Mutating a nanobody against PqqD

The target was bacterial coenzyme PQQ synthesis protein D (PqqD).

Target sequence: MSKPLLNKDFVLRKVCGLNVVLPTGANVKDFGGALNLNDTGALIYEQLQAGKTVEETVSALVAAYDVTPETALADVQETIESLREAGVVA

Starting nanobody, numbered sequentially rather than by an antibody scheme: QVQLVESGGGLVQAGGSLRLSCAASGIVYGIRIMAWYRQDPGKQRALVARIYKGGITNYDDSVKGRFTISRDNAKNTVHLQMNSLKPEDTAVYYCNAQEPRRGKEYWGQGTQVTVSS

Computed backbone of the complex, before any changes:
């Protein structure tokens, strides 16, 4: 599997237990506002930001949440596809 | 073809709560994005909240902290929990669903929400 690439000019912030992806720079004017991620989604975002592969991201989820690799893979793939639909991943 | 059936609208006092529901039926496995829009009397239709199949959400600033969008992917059902309602929330609310891969978009018939002071 390839490395999914985050588009430039977004930031992830954690505010009072809420995970929010905000547009910055060139995206502020054209992007439709903040995206809310659950804790699993935030972990996935952080892995992509660090340049991790899907396989490495799955391993991080398994370690953090004590879930099966199969469940983690499904969550990673679905989150990446939804981030792509929202315009955050290429 | 996809049909959207909305429920849960009505009349409520300020400070109260309503829960809107929308069920998608038909050929639904291409639906990935569901949303609620509102149309105020005399105004254009506007996004209230959106939810992606992966659980990512997006809210209009005016409803953050008061409204919660959720979806049941197995039933292709989206809900809008509306708390701390204000008279300014009075509008017709529309369910929306999208199939990005086919460029298809679907709308419900709308449900009236009226918040009295």
């Amino acid at each position: 599997m390839s490395k999914p690439l985050l588009n430039k000019d977004f930031v992830l912030r954690k505010v009072c237990g809420l995970n929010v992806v905000l547009p910055t720079g060139a995206n502020v004017k054209d992007f439709g506002g903040a995206l809310n991620l659950n804790d699993t989604g935030a972990l996935i975002y952080e892995q992509l930001q660090a340049g991790k592969t899907v396989e490495e991201t799955v391993s991080a989820l398994v370690a953090a949440y004590d879930v099966t690799p199969e469940t983690a893979l499904a969550d990673v793939q679905e989150t990446i596809e939804s981030l792509r639909e929202a315009g955050v991943v290429a | 073809q996809v049909q959207l059936v909305e429920s849960g609208g009505g009349l409520v006092q300020a400070g109260g709560s309503l829960r809107l529901s929308c069920a998608a039926s038909g050929i639904v496995y291409g639906i990935r994005i569901m949303a609620w829009y509102r149309q105020d009397p005399g105004k254009q239709r506007a996004l209230v909240a959106r939810i992606y199949k992966g659980g990512i959400t997006n809210y209009d600033d005016s409803v953050k902290g008061r409204f919660t969008i959720s979806r049941d992917n197995a039933k292709n059902t989206v809900h809008l929990q509306m708390n701390s309602l204000k008279p300014e929330d009075t509008a017709v609310y529309y369910c929306n669903a999208q199939e990005p891969r086919r460029g298809k978009e679907y709308w419900g018939q709308g449900t009236q929400v009226t918040v009295s002071s």

All structures and changes in binding described here were predicted, not measured.

The first candidate carried the nanobody mutations Y52Q/R101K. Y52 in CDR2 had rested against S82, E85 and A86 on a target helix, while R101 in CDR3 had formed a salt bridge with target E81. The candidate scored far below the starting design, which remained the incumbent, the best design so far and the basis for further mutations. No reliable binding mode emerged. Glutamine lacks tyrosine's broad ring, and lysine offers fewer hydrogen bonds than arginine, so either could have been responsible.

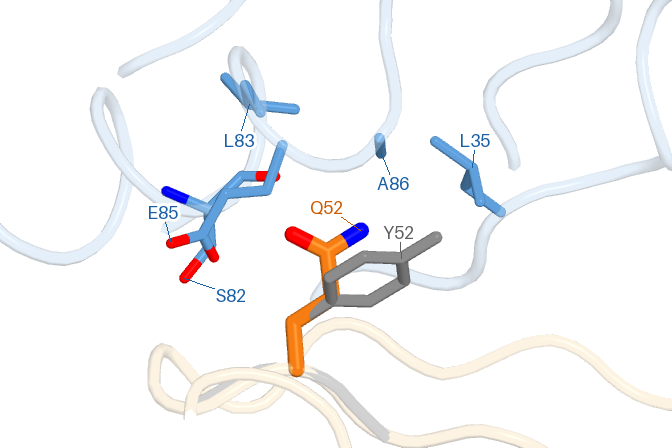
Y52Q overlaid on the incumbent's pose near target L35, S82, E85 and A86, with the old side chain gray, the new one orange and target residues blue. The close-ups each come from a single predicted structure, whose polar contacts are dashed; a bond that most other predictions lack is treated as absent in the text.

Y29F/G30S altered two CDR1 residues that had no lasting contact with the target. It came out behind the incumbent in the prediction. Neither new residue engaged PqqD, and binder T57 even gained a backbone hydrogen bond to target N36, so the contacts did not explain the loss.

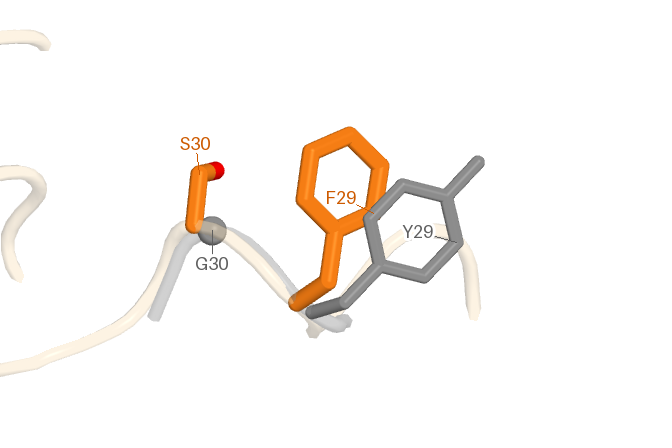
Y29F/G30S, with no target residue close enough to show.

G54R/T57Q changed CDR2, where the backbone of G54 had hydrogen-bonded to target S82. T57 had paired backbone to backbone with N36 on a target strand and made a further hydrogen bond to it. This candidate scored far below the incumbent and could not be placed with confidence. Arginine may have crowded the helix, or glutamine may have supported strand pairing less well than the beta-branched threonine.

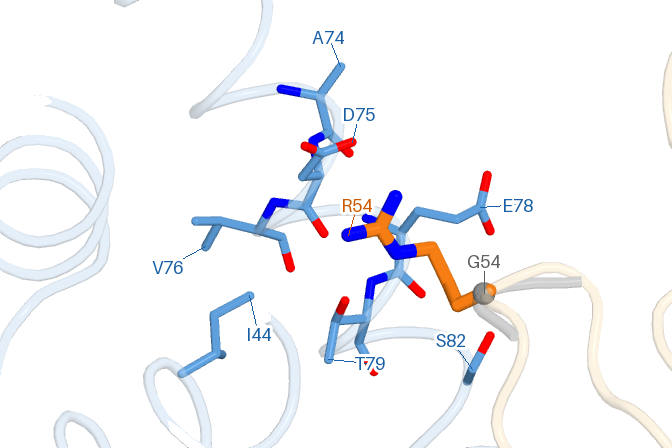
G54R overlaid on the incumbent's pose near target D75, E78, T79 and S82.

I33K/Y52T replaced a CDR1 isoleucine that grazed target E85, along with the tyrosine lying on the helix. The prediction put it far behind, without a dependable complex. Both candidates lacking Y52 had now fared badly, suggesting that its ring mattered, although neither isolated it.

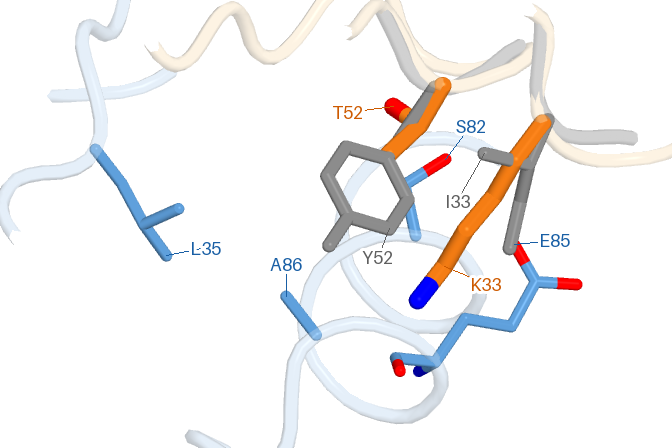
I33K/Y52T overlaid on the incumbent's pose near target L35, S82, E85 and A86.

In N58A/Q98E, the CDR2 asparagine had hydrogen-bonded to the backbone of target loop residues G32 and A34 and leaned on L35. Q98 in CDR3 had no stable partner. The pair scored far below the incumbent, and its placement was uncertain. Alanine was probably too small to replace the asparagine's contacts, though the added charge at 98 could also have contributed.

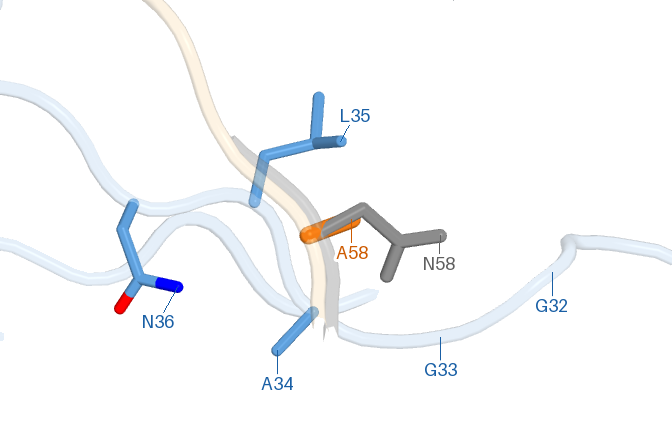
N58A overlaid on the incumbent's pose beside target G32 through N36.

I56T/T57I exchanged two CDR2 neighbors. I56 had nestled among target L35, L37, S82 and L83, between strand and helix, while T57 held target N36. The swap came out far behind in the prediction, with no convincing bound arrangement. It plausibly mismatched both sites, bringing a hydroxyl among leucines and removing one beside a polar partner.

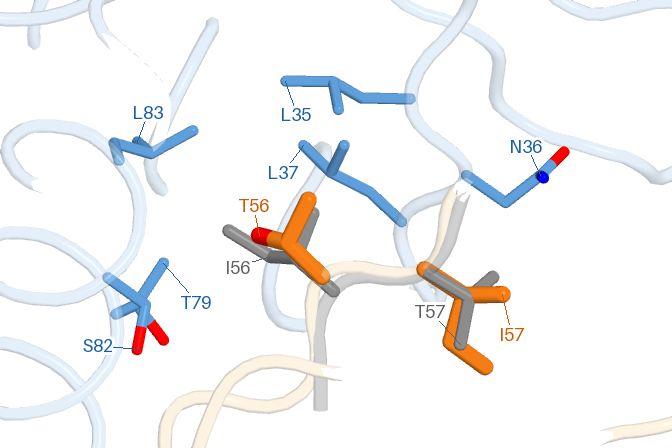
I56T/T57I overlaid on the incumbent's pose near target L35, N36, L37, S82 and L83.

K53R/T57M changed the CDR2 lysine that lay against target E78 and the threonine bonded to target N36. It scored far below the incumbent, and no trustworthy interface formed. Since arginine preserved the charge, the loss of threonine's hydroxyl and branching seemed the likelier cause.

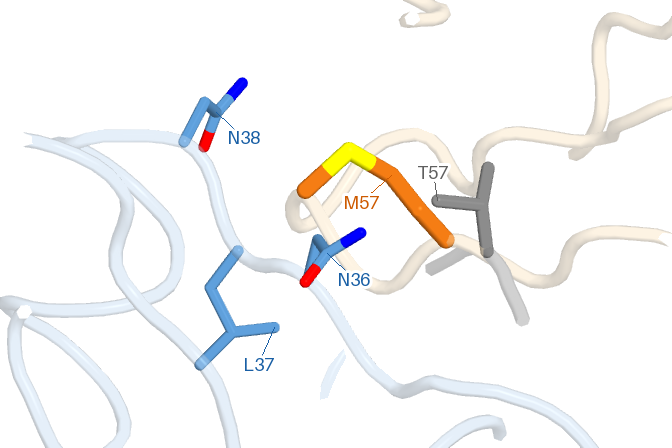
T57M beside target N36, L37 and N38.

G30N/N58L combined a CDR1 site free of steady contacts with the asparagine bonded to the backbone of target G32 and A34. The candidate came out ahead in the prediction and became the incumbent. N30 stayed unengaged, whereas L58 settled against target G32, G33 and L35, and binder T57 gained a backbone hydrogen bond to target N36. Glycines and a leucine offer a surface that a nonpolar side chain can cover, which may have outweighed the lost hydrogen bonds, but a contribution from N30 could not be excluded.

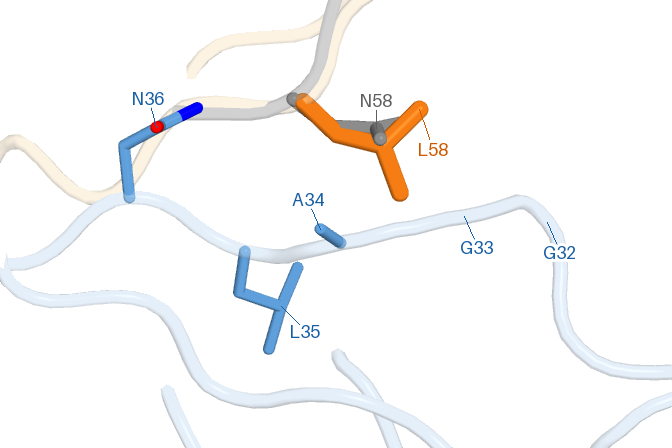
N58L beside target G32, G33, A34 and L35.

T57D/R101H, made on this new background, altered the partners of target N36 and E81. It scored far below the incumbent. D57 kept the backbone pairing and a hydrogen bond with N36 but lost the recently gained bond. H101 made no lasting contact, and binder L58 drew away from target G32. Losing the salt bridge and loosening the grip on the strand were both plausible costs.

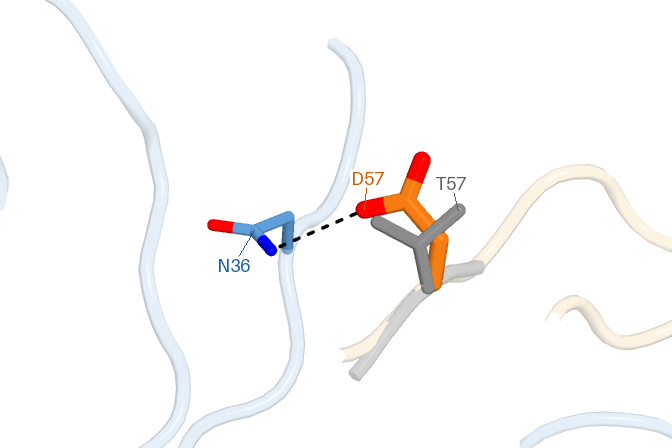
T57D beside target N36.

R32S/Y59K replaced a CDR1 arginine that had formed salt bridges with target E78 and E85 and lain against E81. Y59 in CDR2 had only brushed target A34 and N36. The candidate fell far behind in the prediction and had no well-defined position on PqqD. Short, neutral serine presumably could not complement the helix's cluster of glutamates, although Y59K may have shared the blame.

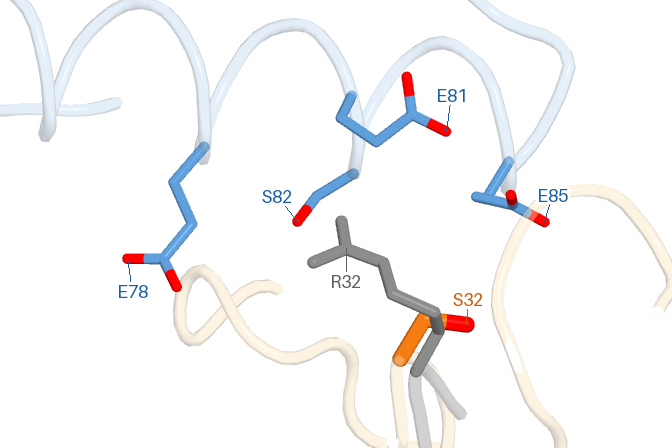
R32S near target E78, E81, S82 and E85.

L58N/K104L reverted the leucine covering target G32, G33 and L35 and changed a CDR3 lysine with no steady partner. It scored far below the incumbent. N58 recovered its original hydrogen bonds and still touched L35, while L104 stayed unengaged. This supported a preference for leucine at 58, perhaps because an amide must give up bonds to water before bonding to the target, though K104L could have had its own cost.

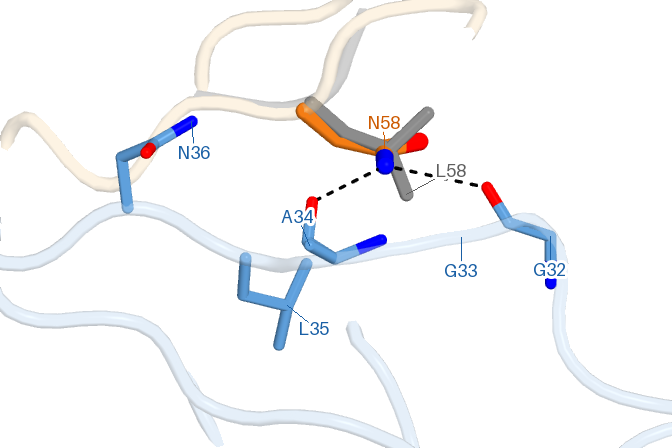
L58N beside target G32, G33, A34 and L35.

G54S/E105D changed the glycine whose backbone bonded to target S82, plus a CDR3 glutamate without a regular contact. The candidate scored above the incumbent and replaced it. S54 kept the backbone bond, added another hydrogen bond to S82 and touched target E78. D105 made no steady contact, and binder I56 no longer rested on S82. A small hydroxyl side chain seemed to suit this polar spot on the helix, although the two mutations were not separated.

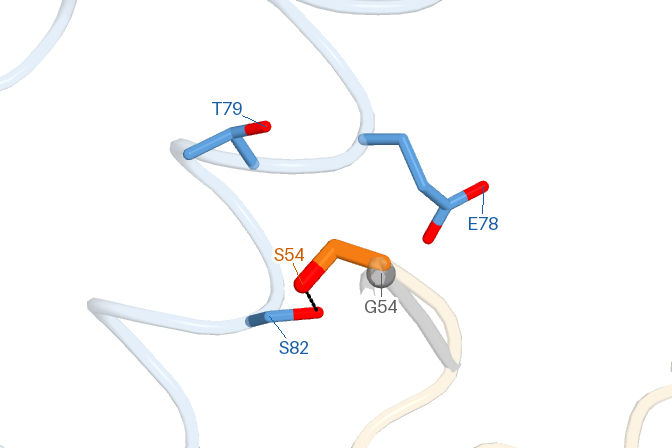
G54S near target E78, T79 and S82.

N30S/L58A was built on that design, in which N30 was still unengaged and L58 lay against target G33 and L35. It came out far behind in the prediction, with no credible docking arrangement. As with the earlier alanine at 58, a methyl group probably covered too little of the target loop.

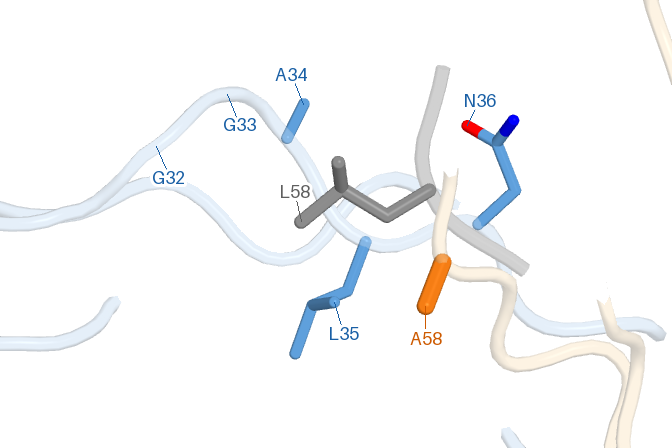
L58A beside target G32, G33, A34 and L35.

R32N/T57L replaced the arginine bridging target E78 and E85 and the threonine paired with target N36. The result scored far below the incumbent, and its binding mode was unresolved. Asparagine cannot form salt bridges and leucine has no hydroxyl, so the hold on either the helix or the strand may have suffered.

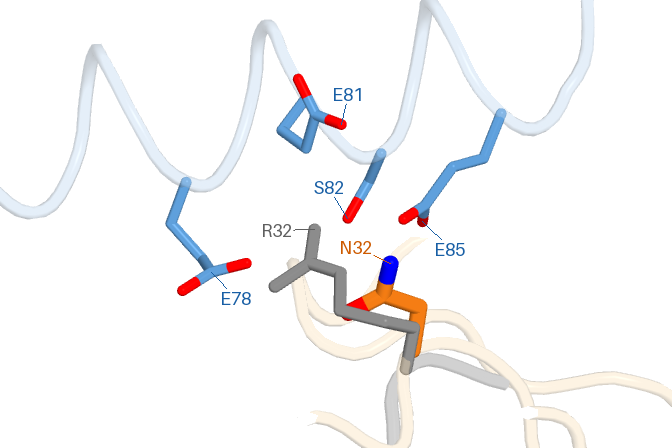
R32N overlaid on the incumbent's pose near target E78, E81, S82 and E85.

S54I/T57Y changed the CDR2 residues hydrogen-bonded to target S82 and N36, respectively. The prediction left it far behind and gave no reliable complex. Both replacements were bulkier and may have obstructed the close approach that backbone hydrogen bonds require.

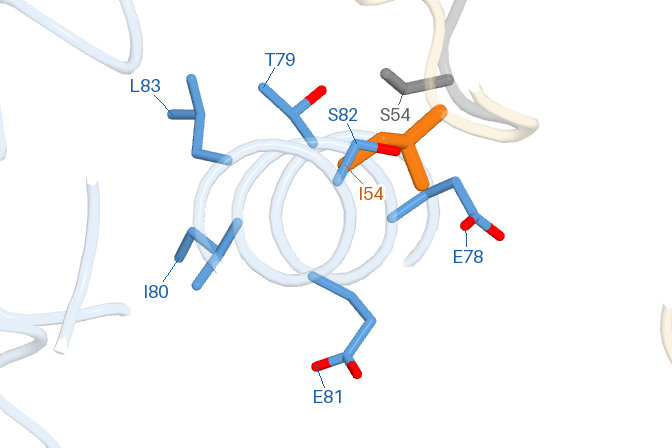
S54I overlaid on the incumbent's pose beside target E78 through L83.

G55E/L58V altered a CDR2 glycine that skimmed target N36 and the leucine against target G33 and L35. It scored far below the incumbent. Both new residues kept the same partners, so the contacts offered no clear explanation. The shorter valine may have fitted less snugly, or the CDR2 turn may have needed glycine's flexibility.

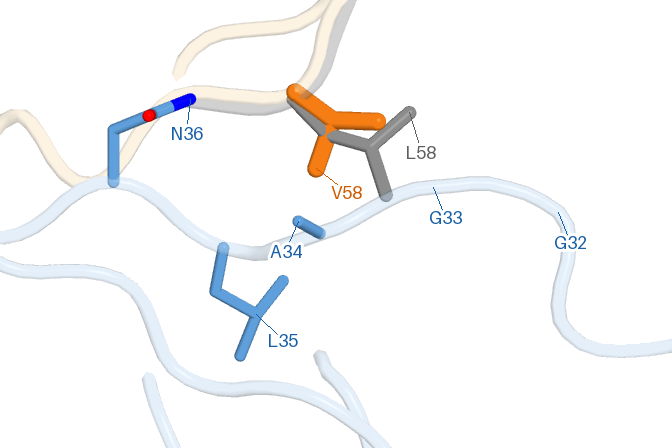
L58V beside target G32, G33, A34 and L35.

S54G/R101A replaced the serine touching target E78 and S82 and the arginine paired with target E81. This candidate came out far behind in the prediction. G54 retained only its backbone bond to S82, and A101 had no steady contact. The lost serine contacts and the lost salt bridge could each have weakened the predicted binding.

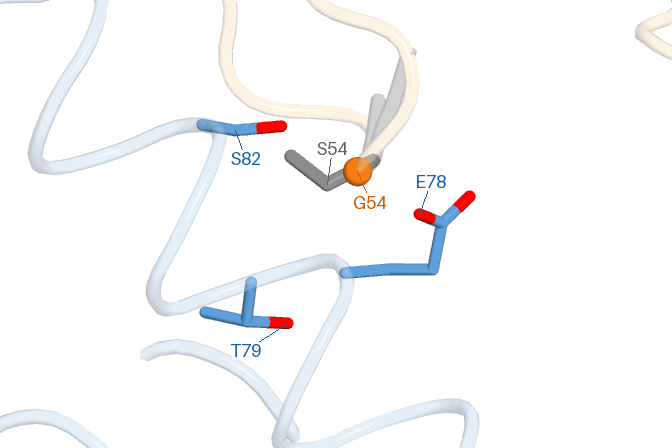
S54G near target E78, T79 and S82.

The best design overall carried G30N/G54S/N58L/E105D. It scored far above the starting nanobody, and its interface was predicted with confidence.

Final sequence: QVQLVESGGGLVQAGGSLRLSCAASGIVYNIRIMAWYRQDPGKQRALVARIYKSGITLYDDSVKGRFTISRDNAKNTVHLQMNSLKPEDTAVYYCNAQEPRRGKDYWGQGTQVTVSS

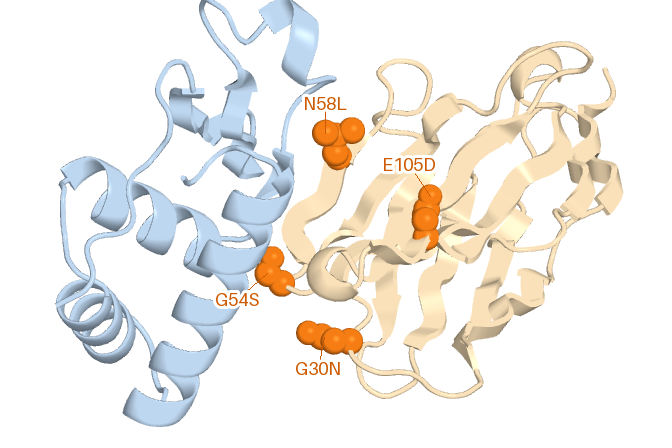
The final complex, with the target pale blue, the binder pale orange and the side chains that differ from the start as orange spheres.

Because mutations always came in pairs, the preferences at individual positions remained inferences. Along the target's acidic helix, the predictions favored arginines at binder positions 32 and 101 to pair with target E78, E81 and E85, with binder K53 alongside. They also favored an aromatic ring at 52 over target S82, E85 and A86, and a small hydrogen-bonding serine at 54. Along the target's strand and loop, they favored hydrophobic isoleucine at binder position 56 among target L35, L37 and L83, threonine at 57 to pair with target N36, and leucine at 58 against target G33 and L35. Binder N30 and D105 were carried along without an evident interface role. The changes to avoid, on these predictions, were removing either arginine or the ring at 52, adding bulk at 54, making 56 polar, replacing T57, and shortening L58.